# Designing a minibinder against a Photorhabdus luminescens protein

The target is a protein sequence, possibly a single domain, encoded in genome segment 12/17 of the bacterium Photorhabdus luminescens subsp. laumondii TTO1.

Target sequence: MLDKCLVFIKLSVFLKGVVMKLNDYISNLKRGEAKLLAEKLGVSSSYLSQMAHGYAPVPPARCFDIENATNGKVTRQDLRPHDWQKIWPEINAN

The binder is a helical miniprotein of 66 residues.

Starting design: DNLSIAYRQLVTKVVTKVLELLEQGDSEMAEEIVDMAEEVRRAYNKGEDEKVEELMKKLLEVIKAA

Backbone model:
């Protein structure tokens, strides 16, 4: 029973980390580069931060903008991990 | 990006297999899979693409064998 609980906790931690790609990308940028990214995307630094921390959703069209602005380092699948298959079924054509 | 697609498919496989193993009472194998998945996730989020590919191959073999 205790071992099962530990596995559930670890799984939850893993899944939380899965949705944090944009935040990790921004955290590794040099000083001032997050502001330049926000300017390139046409959003406030506050709104970019909210999307990165999961407090604001990333609309599907903005997912493309972010993917392009990060040169593919943050993909639209990274930005919408829960429903990207529904939005872009053509990506998951295996 | 093929790596991003493969990674997302792996995440789904990890969740499914871990829950399956827990239902079967194999908490030890389930924990191993979660620990390996966390290692993949850390490399993926850092952008270490070659390391991700290596770690994903190893994890997929463990999932297949479990």
């Amino acid at each position: 029973m205790l071992d099962k609980c530990l596995v559930f906790i670890k799984l939850s931690v893993f899944l939380k980390g899965v949705v944090m790609k944009l935040n990790d990308y921004i955290s590794n940028l040099k000083r001032g580069e997050a502001k330049l990214l926000a300017e390139k995307l046409g959003v406030s630094s506050s709104y970019l931060s909210q999307m990165a921390h999961g407090y604001a959703p990333v609309p599907p069209a903005r997912c493309f903008d972010i993917e392009n602005a990060t040169n593919g380092k943050v993909t639209r699948q990274d930005l919408r991990p829960h429903d990207w298959q529904k939005i872009w079924p053509e990506i998951n054509a295996n | 990006d093929n790596l991003s697609i493969a990674y997302r498919q792996l995440v789904t496989k990890v969740v499914t297999k871990v829950l399956e193993l827990l239902e079967q009472g194999d908490s030890e194998m389930a924990e191993e899979i979660v620990d390996m998945a966390e290692e993949v996730r850390r490399a993926y989020n850092k952008g270490e693409d070659e390391k991700v590919e290596e770690l994903m191959k190893k994890l997929l073999e463990v999932i297949k064998a479990a």

The site follows the target's N-terminal helix, where Phe8, Leu11, Phe14, Leu15 and Val18 offer a hydrophobic surface beside the charged Lys10. It continues toward target Asp24 and the loop around Thr75. The binder meets it mainly with helices 1 and 2.

All structures and binding effects described here come from calculation, not experiment. A script makes each variant by mutating the current lead, the best design so far, beginning with the starting design. Mutations always refer to the binder.

## The faces of helices 1 and 2

Q: What do R41K and N45S, both on helix 2, do?

A: The variant is predicted to bind worse. Lys41 still lies against target Phe14, Gly17 and Val18, but Ser45 loses the hydrogen bonds that asparagine makes to target Asp24 and the Gly17 backbone. Serine may be too short to reach them, although the binder also shifts and neither mutation is tested alone.

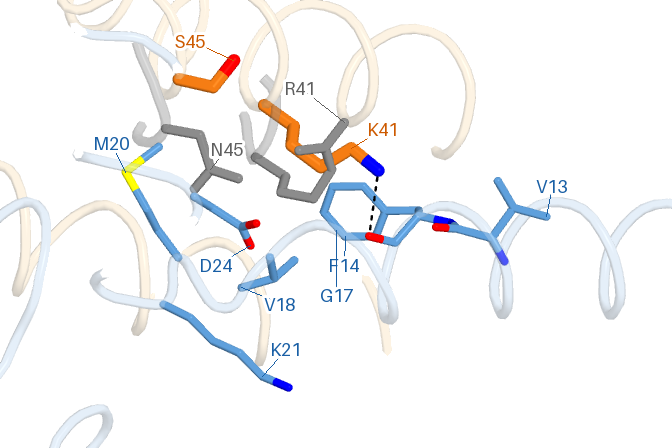
R41K and N45S near target Phe14, Gly17 and Asp24, with old side chains gray, new ones orange and target residues blue. Each close-up shows one of several predicted models, with close polar atoms joined by dashes; the discussion ignores those that don't recur across predictions.

Q: How does I5V on helix 1 fare with E31F and V34R on helix 2?

A: The calculation strongly disfavors them and cannot place the binder reliably. In the current lead, Ile5 touches target Ile91, Glu31 forms a salt bridge with target Lys10, and Val34 rests against target Lys10 and Leu11. Removing a negative charge and adding a positive one beside that lysine is a plausible cause.

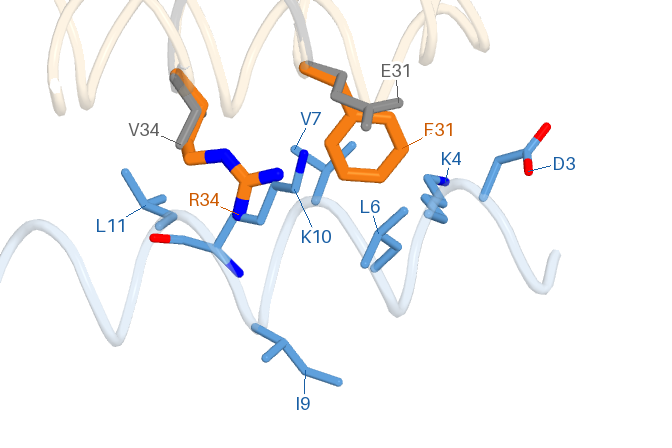
V34R and E31F, laid onto the earlier pose, near target Val7, Lys10 and Leu11.

Q: What follows from R8G and V11L on helix 1, plus A37L on helix 2?

A: They are predicted to impair binding severely, leaving no dependable pose. Glycine cannot supply Arg8's salt bridge to target Asp78. Binder Val11 and Ala37 both sit against target Phe14 in the current lead, so leucines might crowd that ring.

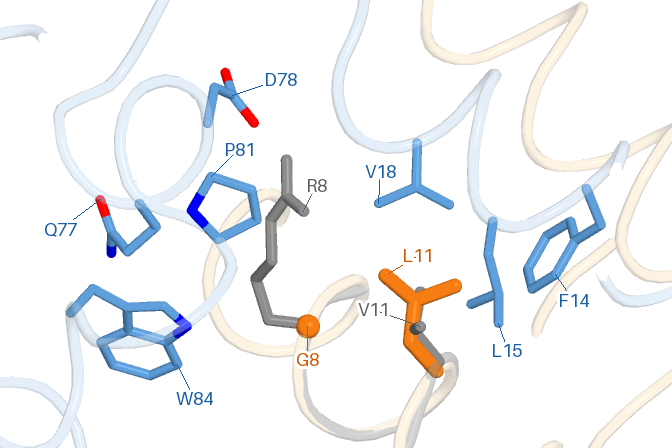
R8G and V11L, laid onto the earlier pose, near target Phe14, Val18 and Asp78.

Q: What if S4I on helix 1 accompanies R41L?

A: The pair is predicted to destabilize the complex. Leu41 keeps arginine's packing partners, but Ile4 lacks the hydroxyl of Ser4 and loses the hydrogen bond to target Thr75. The binder moves, and its Arg8 loses the salt bridge to target Asp78.

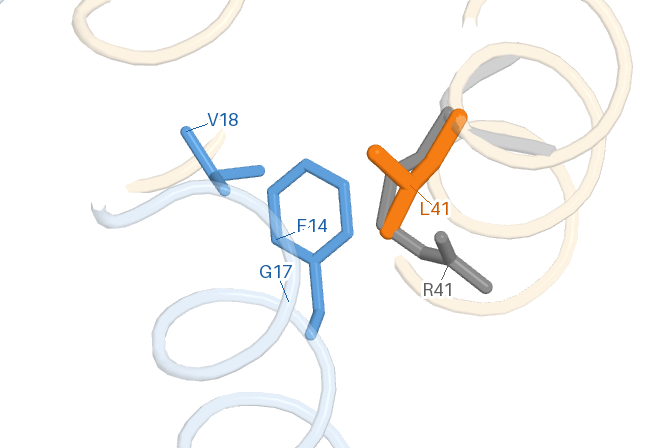
R41L beside target Phe14, Gly17 and Val18, with the old binder laid onto the new pose.

Q: How does helix 2 respond to S27T and E38P?

A: Binding is predicted to be worse. Thr27 touches target Asp3 as serine does, and position 38 only grazes target Phe14 either way. These contacts explain little, but proline lacks a backbone NH and may strain the helix.

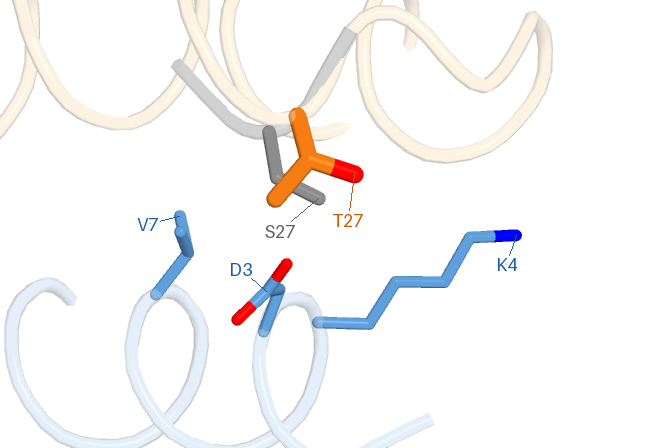
S27T beside target Asp3, Lys4 and Val7.

## Helix 1 and the loop after helix 2

Q: What comes of Q9M on helix 1, N45K on helix 2 and G47Y in the following loop?

A: Predicted binding is about unchanged, so the starting design remains the current lead. Tyr47 reaches target Tyr25, Asn28 and Lys73, whereas glycine only brushes target Lys21. Lys45 bonds to the target backbone at Gly17 and Val19 but gives up Asp24, and Met9 loses the hydrogen bond to target Asn92. Gains and losses may cancel in the shifted pose.

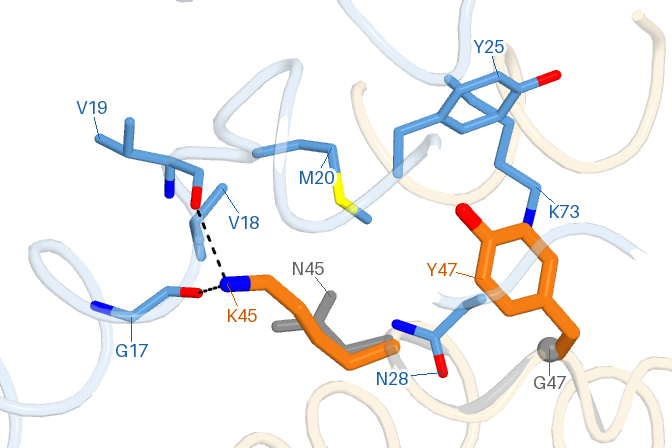
N45K and G47Y near target Gly17, Met20, Tyr25 and Lys73.

Q: What happens with S4L, R8L and Q9T, all on helix 1?

A: This variant is predicted to bind far worse, and its placement is uncertain. The original side chains make polar contacts with target Thr75, Asp78 and Asn92, respectively. Leucine side chains can form neither hydrogen bonds nor salt bridges, which may leave this end unanchored.

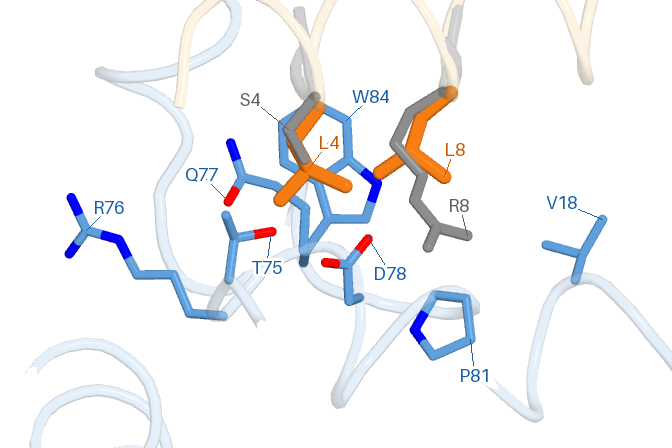
R8L and S4L, laid onto the earlier pose, near target Thr75, Asp78 and Trp84.

Q: And I5M and Q9E on helix 1, with G47I in the loop?

A: The variant is predicted to bind better and becomes the current lead, carrying all three mutations forward. Ile47 settles against target Tyr25, Asn28 and Lys73, while positions 5 and 9 lose their contacts with target Ile91 and Asn92. The binder shifts, so that its Asp1 and Ser4 bond to the backbone of target Asn71, and its Arg8 leaves target Asp78 for the backbone of Gly72 and Lys73. New hydrophobic packing at position 47 is a likely contributor, though it is not isolated.

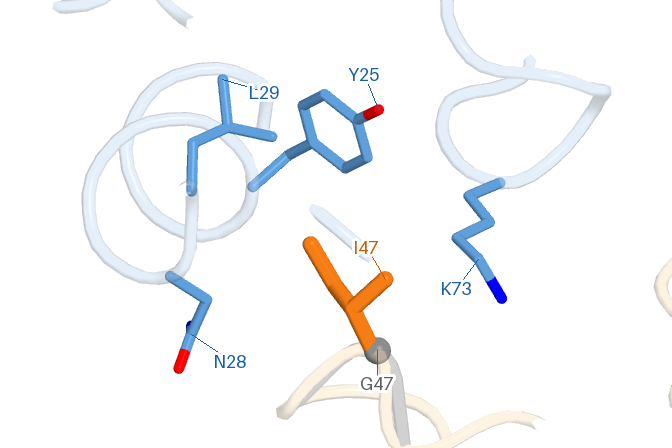
G47I among target Tyr25, Asn28, Leu29 and Lys73.

Q: What is the effect of R8M and V11M on helix 1?

A: The calculation disfavors them. In a shifted pose, Met8 lies against target Gln77, Asp78, Pro81 and Trp84 but cannot reproduce arginine's hydrogen bonds to the target loop. Met11 keeps target Phe14 and loses Val18. The new packing apparently does not make up for these losses.

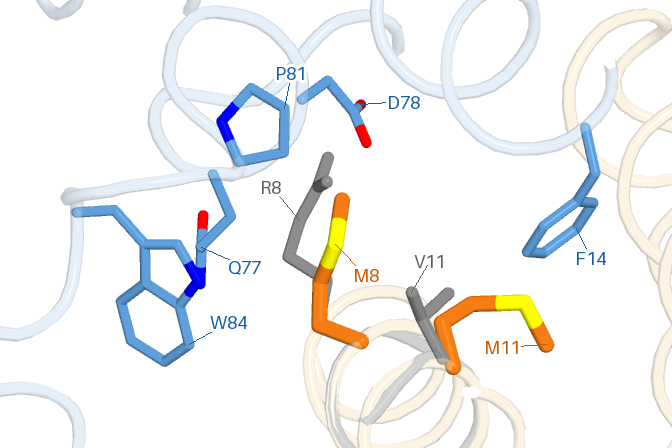
R8M and V11M near target Phe14, Asp78 and Trp84.

## Along the target's N-terminal helix

Q: What do the neighboring helix 2 mutations A30T and E31S do?

A: They are predicted to destabilize the complex greatly, and no trustworthy pose emerges. In the current lead, Ala30 only skims target Val7, whereas Glu31 contacts it and pairs with target Lys10. Losing that charge pair is a reasonable explanation, though threonine's weaker preference for helices could contribute.

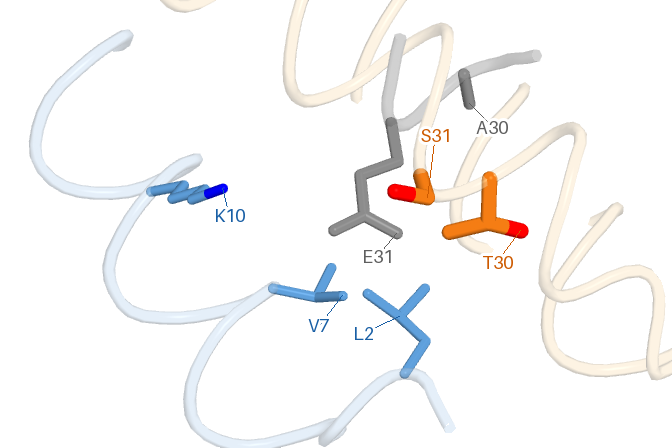
E31S and A30T near target Leu2, Val7 and Lys10.

Q: How does G25Q, in the loop before helix 2, fare with E31D and R41M?

A: Much worse binding is predicted. Position 25 stays clear of the target, Asp31 keeps the salt bridge to target Lys10 but trades packing against Val7 and Lys10 for Leu2, and Met41 retains arginine's partners. Binder Asp1 and Ser4 lose their bonds to target Asn71. The contacts do not readily explain so large a drop.

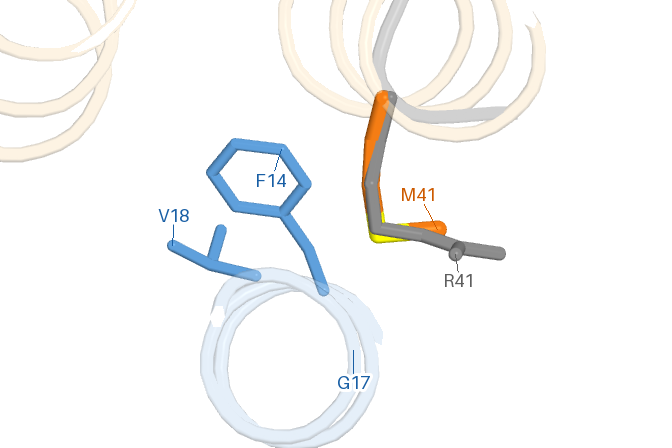
R41M beside target Phe14, Gly17 and Val18.

Q: What about S27A, E38F and R41N, spread along helix 2?

A: The set is heavily disfavored by the calculation, which leaves the binder's position unresolved. In the current lead, Ser27 touches target Asp3 and Glu38 hardly meets target Phe14. Asn41 may be too short to span target Phe14, Gly17 and Val18 as arginine does.

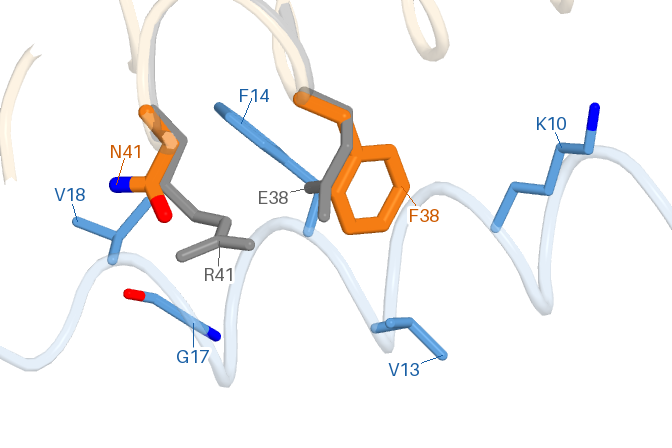
R41N and E38F, laid onto the earlier pose, near target Phe14, Gly17 and Val18.

Q: What results from pairing S4T with E31V?

A: These mutations are predicted to impair binding. Val31 still touches target Lys10 but has no charge to pair with it. Thr4 loses serine's hydrogen bond to the backbone of target Asn71, and binder Asp1 lets go of it too. Either mutation could be responsible.

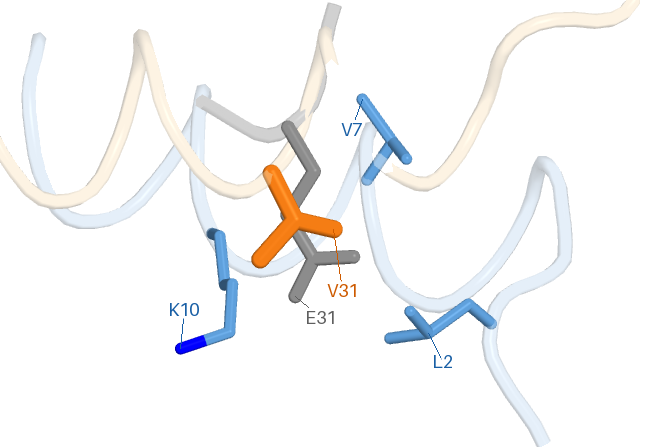
E31V near target Leu2, Val7 and Lys10.

Q: How does D1N, at the binder's N-terminus, combine with R41L?

A: The combination is predicted to bind far worse. Asn1 loses the backbone hydrogen bond to target Asn71, as does binder Ser4. Leu41 still covers target Phe14, Gly17 and Val18, but nearby binder Asn45 loses its bond to Gly17. Loosening at both places may explain the result.

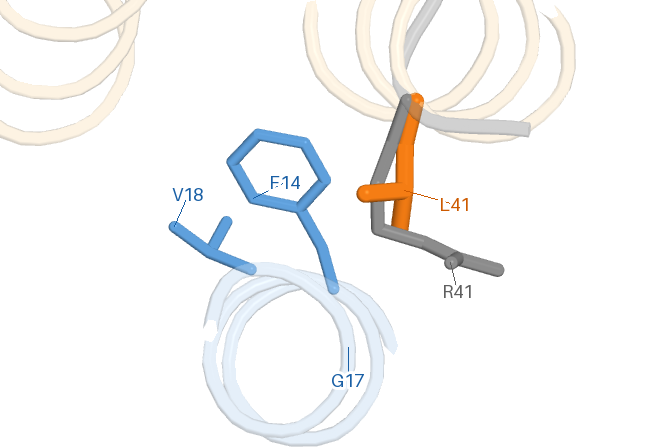
R41L beside target Phe14, Gly17 and Val18.

Q: What happens when L19V on helix 1 joins R41P?

A: The complex is predicted to be strongly destabilized. The shorter Val19 no longer reaches target Phe8. Pro41 keeps the same target neighbors as arginine, but a proline here probably disturbs helix 2.

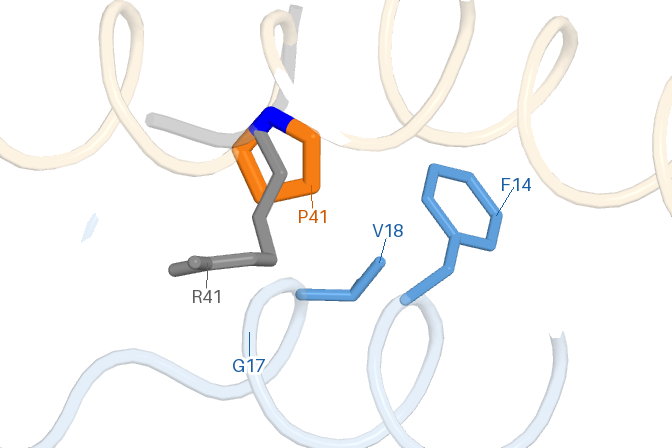
R41P beside target Phe14, Gly17 and Val18.

## Helix 2 and the patch around target Tyr25

Q: What do E31A and N45T do alongside the loop mutation I47W?

A: They are predicted to impair binding sharply. Ala31 gives up the salt bridge to target Lys10, and Thr45 bonds to target Asp24 instead of Gly17. Trp47 keeps target Tyr25 and Lys73 but exchanges Asn28 for Lys21 as the binder shifts. Both the missing charge and the bulky ring may matter.

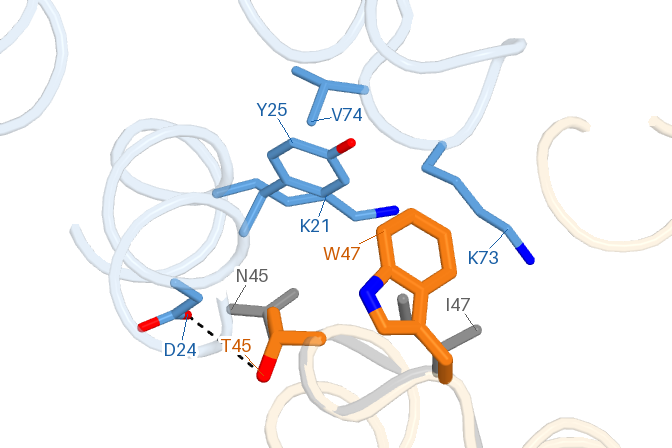
I47W and N45T near target Lys21, Asp24, Tyr25 and Lys73.

Q: How do N45Y and I47L fare together?

A: They are predicted to improve binding, and both pass into the new current lead. Tyr45 gives up asparagine's contacts with target Gly17 and Met20, instead lying against target Asp24 and hydrogen bonding to it. Leu47 keeps isoleucine's partners and adds target Leu29. Leucine branches farther from the backbone and may fit this patch better, but the credit belongs to the pair.

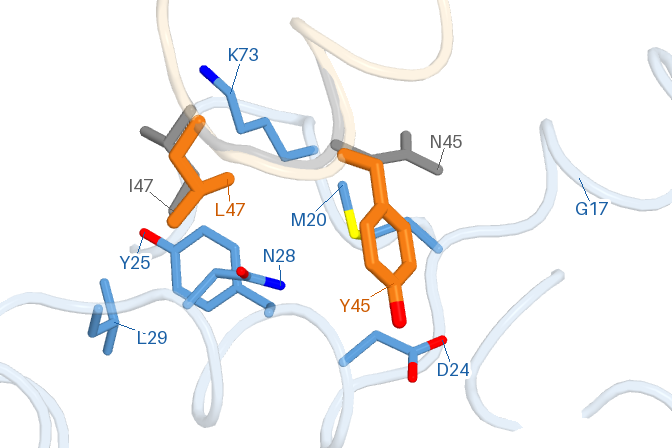
I47L and N45Y near target Asp24, Tyr25, Asn28 and Leu29.

Q: What is the effect of E31S with L47G?

A: The calculation strongly disfavors this variant. Ser31 offers target Lys10 a hydrogen bond in place of a salt bridge. Gly47 loses the packing against target Tyr25, Asn28 and Leu29 and scarcely reaches Lys73. Two separate parts of the interface probably weaken at once.

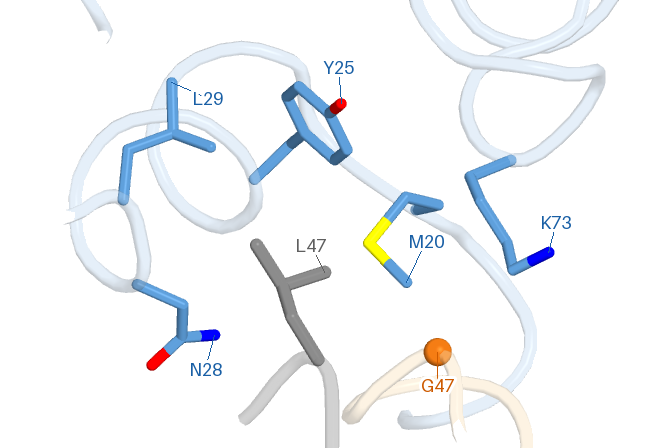
L47G near target Tyr25, Asn28, Leu29 and Lys73.

## The whole interface

The best design overall carries I5M, Q9E, N45Y and G47L relative to the start, and it is predicted to bind far better than the starting design.

Final design: DNLSMAYRELVTKVVTKVLELLEQGDSEMAEEIVDMAEEVRRAYYKLEDEKVEELMKKLLEVIKAA

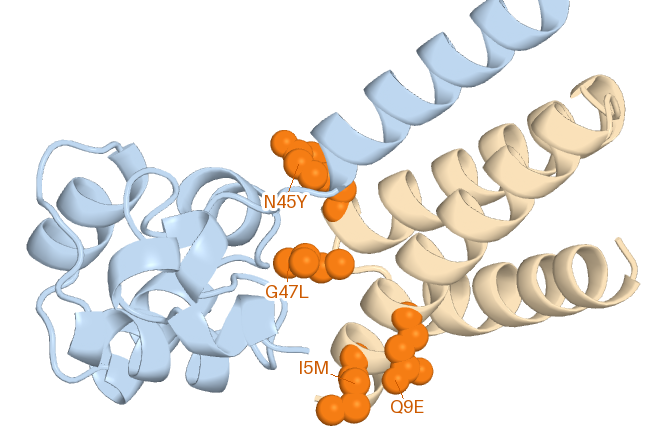
The final complex, with the target pale blue, the binder pale orange and side chains that differ from the start as orange spheres.

Because every variant combines mutations, the preferences of single positions are inferences. Along the target's N-terminal helix, the predictions favor a hydrophobic binder face. Binder Val11 and Ala37 meet target Phe14, Val15 meets target Leu15, Leu19 and Leu22 meet target Phe8, and Val34 meets target Leu11.

They also favor keeping binder Glu31, which joins Asp35 in pairing with target Lys10, and binder Arg41, whose long side chain lies across target Phe14, Gly17 and Val18. Every variant that replaces Glu31 or Arg41 is disfavored, even with the similar aspartate or lysine.

Around target Tyr25, the favored designs place a medium-sized aliphatic side chain at binder position 47, with leucine doing best alongside a Tyr45 that bonds to target Asp24. Binder Asp1, Ser4 and Arg8 hydrogen bond to the target backbone at Asn71 and Gly72, and binder Asp49 pairs with target Lys73. Binder Met5 and Glu9 make no lasting contact.

The predictions argue against proline in helix 2, nonpolar replacements at binder positions 4 and 8, larger side chains at 11 and 37, added positive charge beside target Lys10, and a return to glycine at binder position 47.